# Substitutions in a minibinder against a DUF1508 domain-containing protein

The target is a DUF1508 domain-containing protein from Bacillales.

Target sequence: MLELVKDIYSPSKAYKVEINKRSRDGLLEIDAYFWDSKWETWLQTSTGFSLTDNIDRAMAIAKEKLRVCSGEIIE

Starting binder sequence: NNKGLNISPREFRFLLKVSAEREIAELGIEDYEEAARAVYRVVKRLYHKYYGPGEDEEDIRILFRHIFLEIMRAKGVAREEIEALIEKVLNQ

A model of the two together, with the target as the first chain:
Amino acid sequence: MLELVKDIYSPSKAYKVEINKRSRDGLLEIDAYFWDSKWETWLQTSTGFSLTDNIDRAMAIAKEKLRVCSGEIIE
Amino acid sequence: NNKGLNISPREFRFLLKVSAEREIAELGIEDYEEAARAVYRVVKRLYHKYYGPGEDEEDIRILFRHIFLEIMRAKGVAREEIEALIEKVLNQ
């Protein structure tokens, strides 16, 4: 089971990163997505997913993934 | 919708998901690799039905990845296992 802990969007709203906690081991999955207008849904970026057990570290990873995939300024 | 099988992207994605889940259930598929291959077959079959047999392989791969990830995450399967299964199906 996954629980959404936090999501953050790029300024343009064309990209987002989700942090989800998985119930089986409590690890946090960090996934970056882009909005695809053809299929009208969020699709995974090529940056892959990341795992961590610490929420502060997860936020740092999420921001970096968002910077990389969007090329936008993320604070 | 009967004359060109007019379907929106959202309707099509929903159809893919329920059709894939139904096929897995009806065939009694419990092995995840077998499930991944079933999802791929359903996506390809329905894509050809609605968009024609001159398939766009890239579209089929994108939709397979999206639908299979959604199905398996709902089952609680670890993300690293899902990615390995996707790679296995798409690189065969």

All structures and outcomes below are computed, and none has been measured in an experiment.

## Trial 1. P9V/F12W/R65L

In the binder's first helix, Pro9 rests against target Trp39 and Glu40, and Phe12 against Trp39. Binder Arg65, in helix 3, grazes target Gln44. The P9V/F12W/R65L mutation is predicted to compromise affinity severely.

No reliable binding pose emerges, and the starting design remains the running best. The larger indole at position 12 may crowd target Trp39, although the three effects cannot be separated.

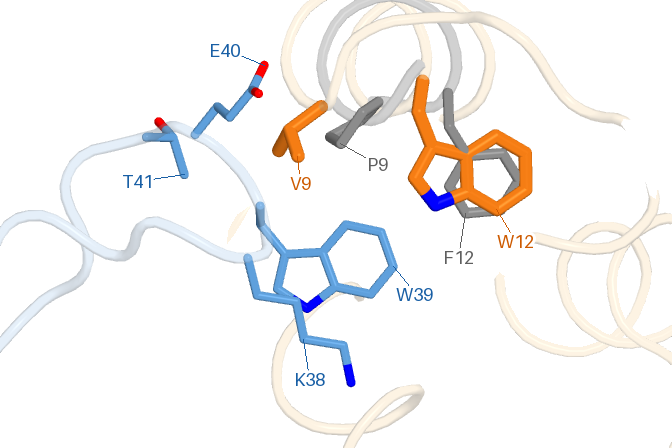
P9V and F12W overlaid on the earlier design's pose near target Lys38, Trp39, Glu40 and Thr41, with old side chains gray, new ones orange and target residues blue. These views use one predicted model apiece and draw its polar contacts as dashes; the text counts only contacts that most of the models share.

## Trial 2. L63Y/R79Y

Binder Leu63, in helix 3, contacts target Trp39. Arg79, in helix 4, forms a salt bridge with target Asp31 and lies against Glu29 and Phe49. Assuming the binder acquires L63Y/R79Y, the complex is expected to be far less stable.

The model cannot place this variant with confidence, and it is dropped. Tyrosine cannot supply arginine's positive charge beside two acidic target residues, and it may fit poorly in the space shaped around Leu63.

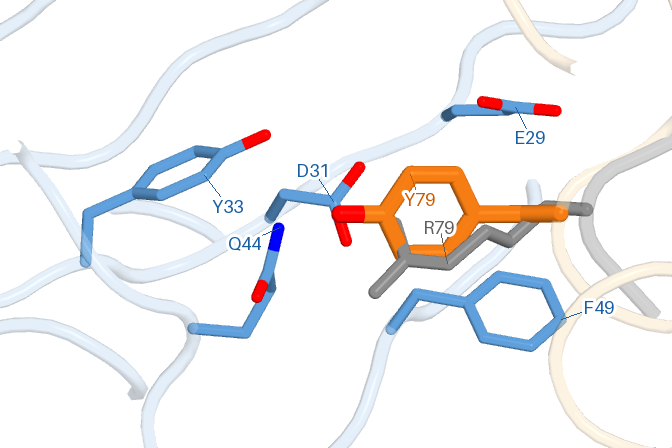
R79Y overlaid on the earlier design's pose near target Glu29, Asp31, Tyr33, Gln44 and Phe49.

## Trial 3. A35Q/Y51F/A78P

In binder helix 2, Ala35 has no persistent target contact, while Tyr51 touches target Trp39. Ala78, in the loop before helix 4, brushes target Arg22 and Arg24. With A35Q/Y51F/A78P, predicted affinity is improved, and all three substitutions are carried forward.

Phe51 keeps the Trp39 contact, Gln35 stays off the interface, and Pro78 packs against target Arg24. Proline may stiffen the loop while offering a nonpolar surface to the arginine's aliphatic stem, but its contribution is not isolated.

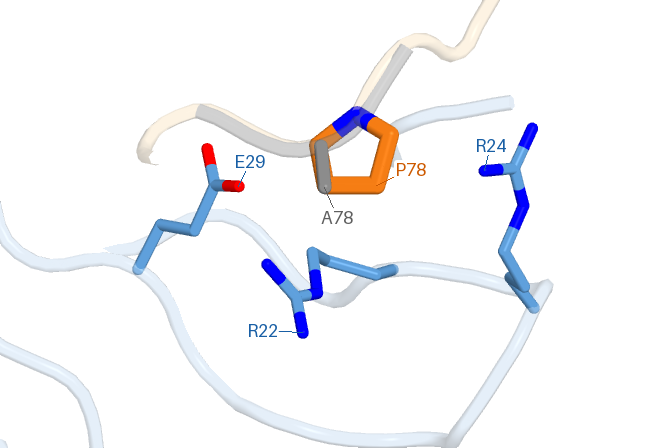
A78P with target Arg22, Arg24 and Glu29.

## Trial 4. D56G/K75E

Neither Asp56, in a binder loop, nor Lys75, in helix 3, makes lasting contact with the target. According to the prediction, the D56G/K75E variant binds better than the running best, which it replaces.

The new residues also lie off the interface, so contacts do not explain the gain. Glycine might ease the turn into helix 3, or the altered surface charge might help.

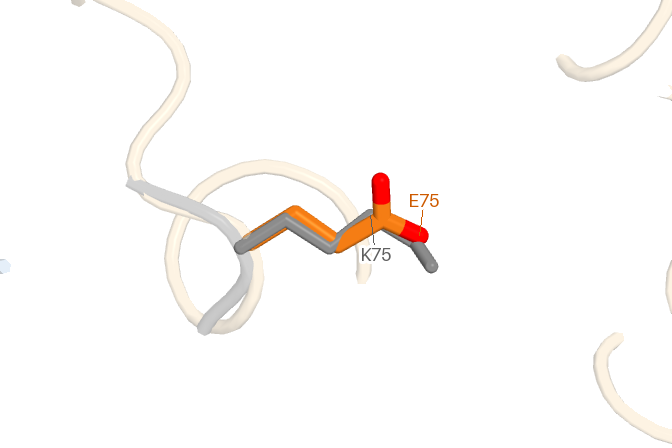
K75E, with no target residue near enough to be drawn.

## Trial 5. L63F/L69I/E80T

Binder Leu63 touches target Trp39, and Leu69, further along helix 3, skims target Gln44. Binder Glu80, in helix 4, pairs with target Arg22 and contacts Phe49, while sitting near the like-charged Glu29. Predicted affinity for the L63F/L69I/E80T variant goes down sharply.

The variant has no credible pose and is discarded. Threonine removes a possible repulsion from target Glu29 but forfeits the salt bridge. Both other substitutions could also disturb the packing of helix 3.

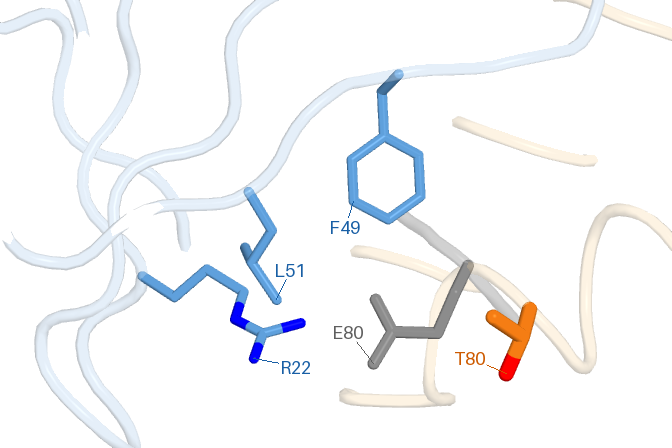
E80T with target Arg22, Phe49 and Leu51.

## Trial 6. P9A/H66A

In the running best, binder Pro9 contacts target Lys38, Trp39 and Glu40. His66, in helix 3, lies across the target's strand residues Thr41 and Leu43. Should P9A/H66A be made, recognition of the target is expected to deteriorate greatly.

Ala9 retains Trp39 and Glu40 but loses Lys38, and Ala66 only just reaches Leu43. Binder Asp59 gains a hydrogen bond to target Trp39, yet this apparently cannot offset the surface lost with the two rings. Neither substitution is kept.

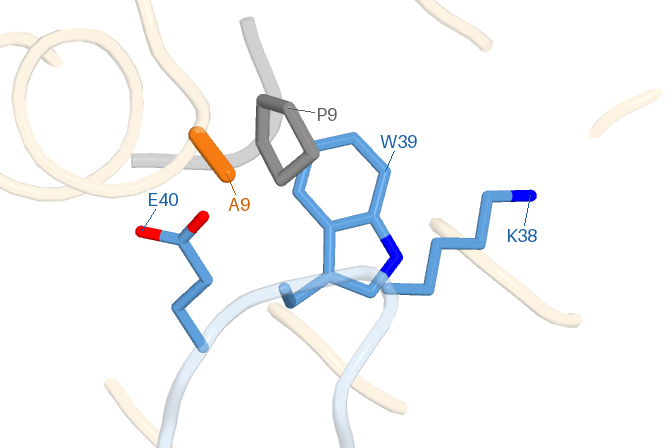
P9A with target Lys38, Trp39 and Glu40.

## Trial 7. R65N/L69N/E83D

Binder Arg65 now has no consistent target contact, Leu69 lightly touches target Gln44, and Glu83, in helix 4, rests on target Phe49. The R65N/L69N/E83D mutation boosts predicted affinity and becomes the running best.

Asn65 and Asn69, one helical turn apart, both hydrogen-bond to target Gln44, while the shorter Asp83 scarcely reaches Phe49. Binder Arg79 exchanges its hydrogen bond to Gln44 for a packing contact, and Arg73 loses its hydrogen bond to target Tyr33. Amides both donate and accept hydrogen bonds, so the asparagine pair plausibly suits the glutamine, though no single substitution can be credited.

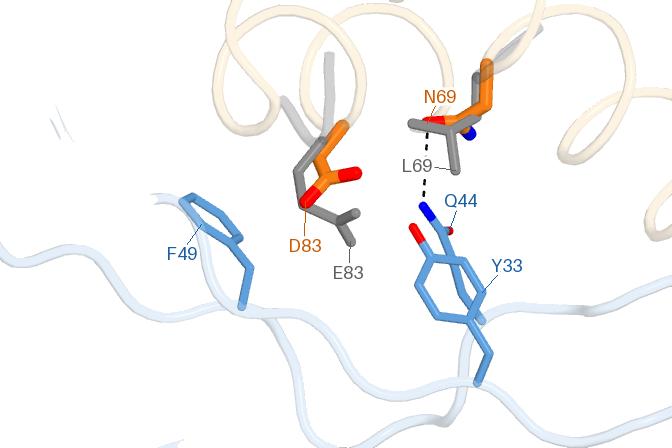
L69N and E83D with target Tyr33, Gln44 and Phe49.

## Trial 8. Y47P/N69K

Binder Tyr47, in helix 2, contacts target Trp39, and Asn69 hydrogen-bonds to target Gln44. If the binder acquires Y47P/N69K, the modelled complex is much less stable, so the pair is set aside.

Pro47 no longer engages the target. Lys69 still hydrogen-bonds to Gln44 and also packs against it, but binder Asn65 loses its bond there. Binder Arg79 gives up packing with target Glu29 and Gln44 while regaining a hydrogen bond to the latter, and Asp59 gains one to Trp39. A likely cost is that proline both removes an aromatic partner of Trp39 and interrupts the helix's backbone hydrogen bonding.

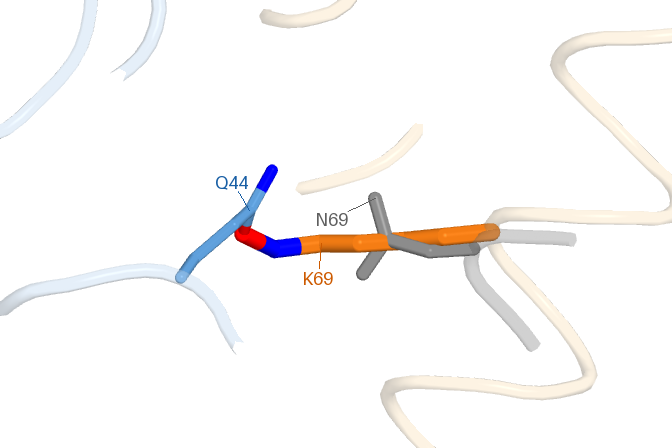
N69K with target Gln44.

## Trial 9. E11A/E30T

Binder Glu11, in helix 1, and Glu30, in a loop, have no regular target partners. With E11A/E30T, predicted affinity is roughly maintained, and the running best stands.

Neither replacement gains a contact, which suggests that these two negative charges matter little to the interface.

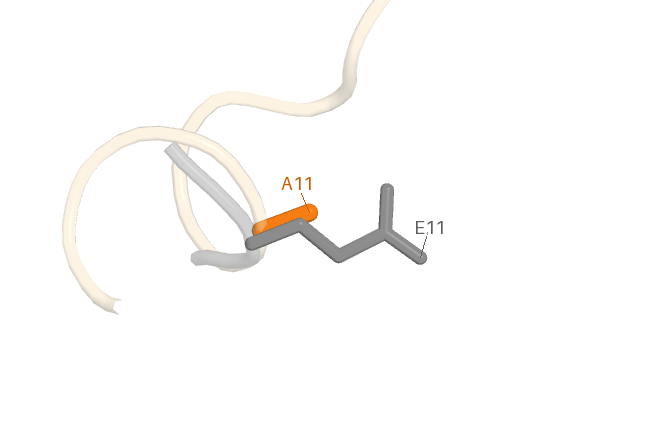
E11A, with no target residue in drawing range.

## Trial 10. E11A/K17F/A20S

Glu11, Lys17 and Ala20 all lie in binder helix 1 without steadily touching the target. According to the prediction, the E11A/K17F/A20S variant binds worse than the running best and is not retained.

The new side chains remain off the interface, but binder Asn65 loses its hydrogen bond to target Gln44. Because E11A was tolerated in trial 9, K17F or A20S is the likelier cause, perhaps through a shift in helix packing.

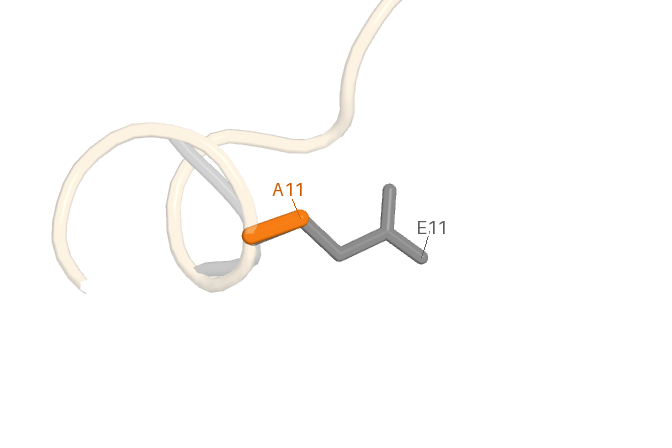
E11A, shown without target residues because none lies close enough.

## Trial 11. R13N/L63V/R79S

Binder Arg13, in helix 1, hydrogen-bonds to the backbone of target Trp39 and Glu40 and contacts Trp39 and Thr41. Leu63 also touches Trp39. Binder Arg79 bridges to target Asp31, makes a backbone hydrogen bond with Glu29, and lies against Glu29, Gln44 and Phe49. Predicted affinity for the R13N/L63V/R79S variant falls steeply.

No dependable pose is found, and the variant is abandoned. All three side chains shrink, and the replacements for the arginines probably lack the reach and charge needed at two separate anchor points.

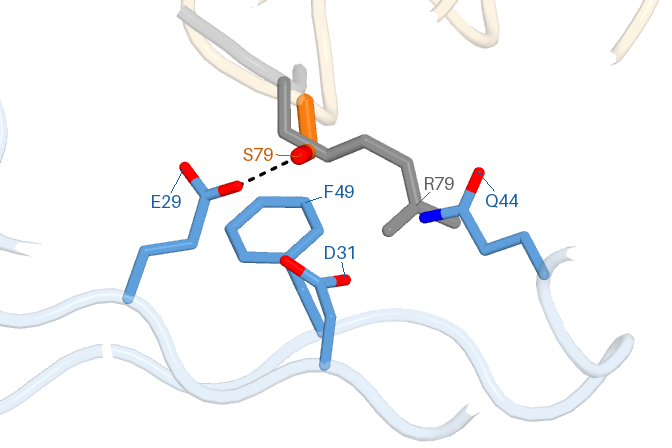
R79S with target Glu29, Asp31, Gln44 and Phe49.

## Trial 12. L63I/V77N/E80T

Binder Leu63 contacts target Trp39, the loop residue Val77 grazes target Arg24, and Glu80 engages target Arg22 and Phe49. Should L63I/V77N/E80T be made, predicted recognition will deteriorate markedly, so none is adopted.

Ile63 still meets Trp39 and Thr80 still meets Phe49, but the Arg22 salt bridge disappears and Asn77 has no steady partner. The binder also loses Phe51 packing with Trp39, the Asn65 bond to Gln44 and Arg79 packing with Glu29. Such scattered losses suggest that the whole interface sits slightly differently.

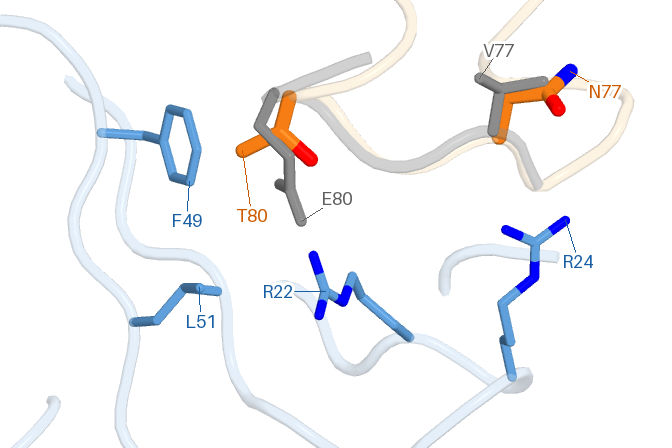
E80T and V77N with target Arg22, Arg24, Phe49 and Leu51.

## Trial 13. P9E/F12W/R73T

Binder Pro9 lies against target Lys38, Trp39 and Glu40, and Phe12 against Trp39. Arg73, in helix 3, touches target Leu2 and forms a salt bridge with Glu29. The P9E/F12W/R73T mutation strongly compromises predicted affinity and is discarded.

As in trial 1, which also replaced Pro9 and introduced Trp12, the pose is unresolved. Glu9 would bring a negative charge near target Glu40, and Thr73 could not maintain the salt bridge, so several causes are possible.

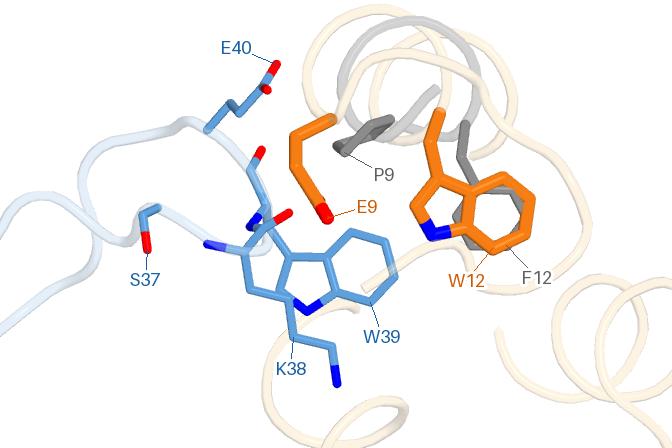
P9E and F12W overlaid on the earlier design's pose near target Ser37, Lys38, Trp39 and Glu40.

## Trial 14. V42I/F51Y

In binder helix 2, Val42 lies off the interface and Phe51 contacts target Trp39. Assuming the binder acquires V42I/F51Y, the complex is predicted to be about as stable as before, leaving the running best in place.

Ile42 gains no target contact and Tyr51 preserves the one with Trp39, while binder Arg79 stops packing against target Gln44. Either aromatic ring appears adequate at position 51, hinting that the gain in trial 3 owed more to its other substitutions.

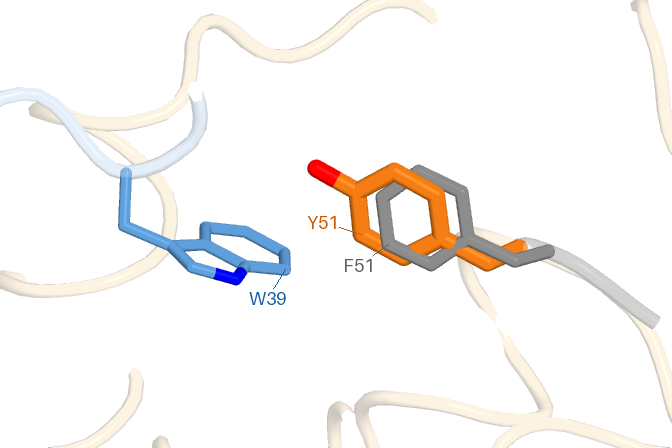
F51Y with target Trp39.

## Trial 15. F12I/L63F/V77I

Binder Phe12 and Leu63 both contact target Trp39, and Val77 brushes target Arg24. With F12I/L63F/V77I, predicted affinity is greatly worsened, and the variant is dropped.

Each new residue keeps its predecessor's partner, but binder Pro9 loses target Lys38, Asp59 stops packing against Trp39, and His66 loses Thr41. Reshaping the pocket around Trp39 probably displaces neighbouring contacts, so hydrophobicity alone seems insufficient there.

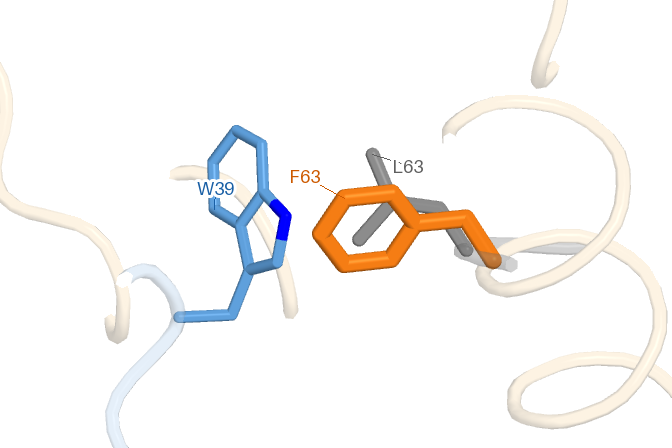
L63F with target Trp39.

## Trial 16. E30T/E55T

Glu30 and Glu55 occupy binder loops and have no sustained target contact. According to the prediction, the E30T/E55T variant binds much like the running best, which is retained.

Both threonines stay off the interface. Binder Arg79 loses packing with target Glu29 and Gln44 but keeps its Asp31 salt bridge, suggesting that those packing contacts are dispensable.

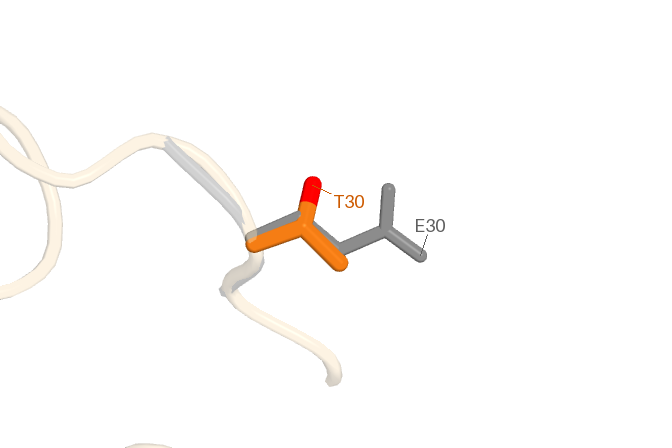
E30T, with no target residue near enough to show.

## Trial 17. D59F/R79Q

Binder Asp59, in helix 3, forms a salt bridge with target Lys38 and touches Trp39. Binder Arg79 pairs with target Asp31 and contacts Glu29, Gln44 and Phe49. Predicted affinity for the D59F/R79Q variant drops substantially, and it is not kept.

The model finds no convincing pose. Both replacements are uncharged, so the loss of two salt bridges is a likely explanation.

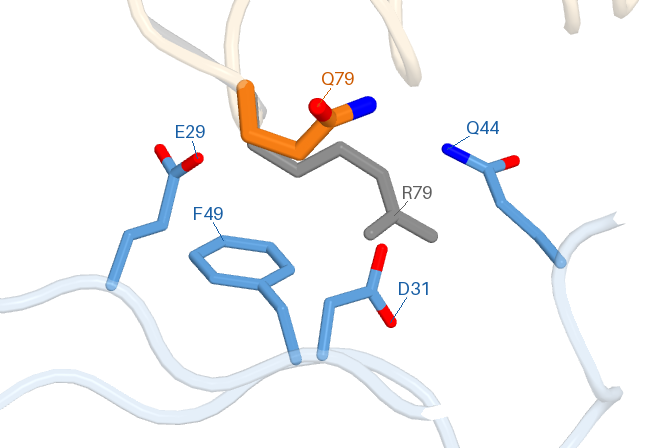
R79Q overlaid on the earlier design's pose near target Glu29, Asp31, Gln44 and Phe49.

## The final design

The best design overall comes from trial 7 and carries A35Q/Y51F/D56G/R65N/L69N/K75E/A78P/E83D. It is predicted to bind far better than the starting design, with a confidently modelled interface.

Final binder sequence: NNKGLNISPREFRFLLKVSAEREIAELGIEDYEEQARAVYRVVKRLYHKYFGPGEGEEDIRILFNHIFNEIMRAEGVPREEIDALIEKVLNQ

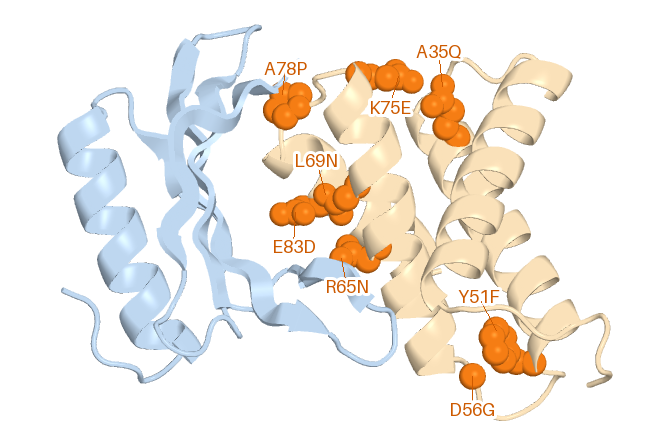
The whole final complex, with the target pale blue, the binder pale orange and side chains that differ from the start as orange spheres.

## What the target wants from a binder

The predictions favor a closely fitted pocket around target Trp39, built from binder Pro9, Phe12, Tyr47, Leu63 and either phenylalanine or tyrosine at position 51. Binder Arg13 reaches the adjacent target backbone, while Ile62 and the His66 ring cover target Leu43, with His66 also meeting Thr41. Target Gln44 appears well served by short amides at binder positions 65 and 69.

The favored design also matches charges, pairing binder Asp59 with target Lys38, Arg73 with Glu29, Arg79 with Asp31, and Glu80 with Arg22. Nearby, binder Pro78 rests against target Arg22 and Arg24.

The predictions argue against neutralizing these charged positions, resizing the pocket residues, trimming His66 or placing proline within helix 2. Every variant that replaces Leu63 or Arg79 fares far worse, although substitutions always come in groups and individual effects remain inferred. Binder positions 11, 30, 42 and 55 appear tolerant of the replacements tried, but other changes away from the interface can still raise or lower predicted affinity.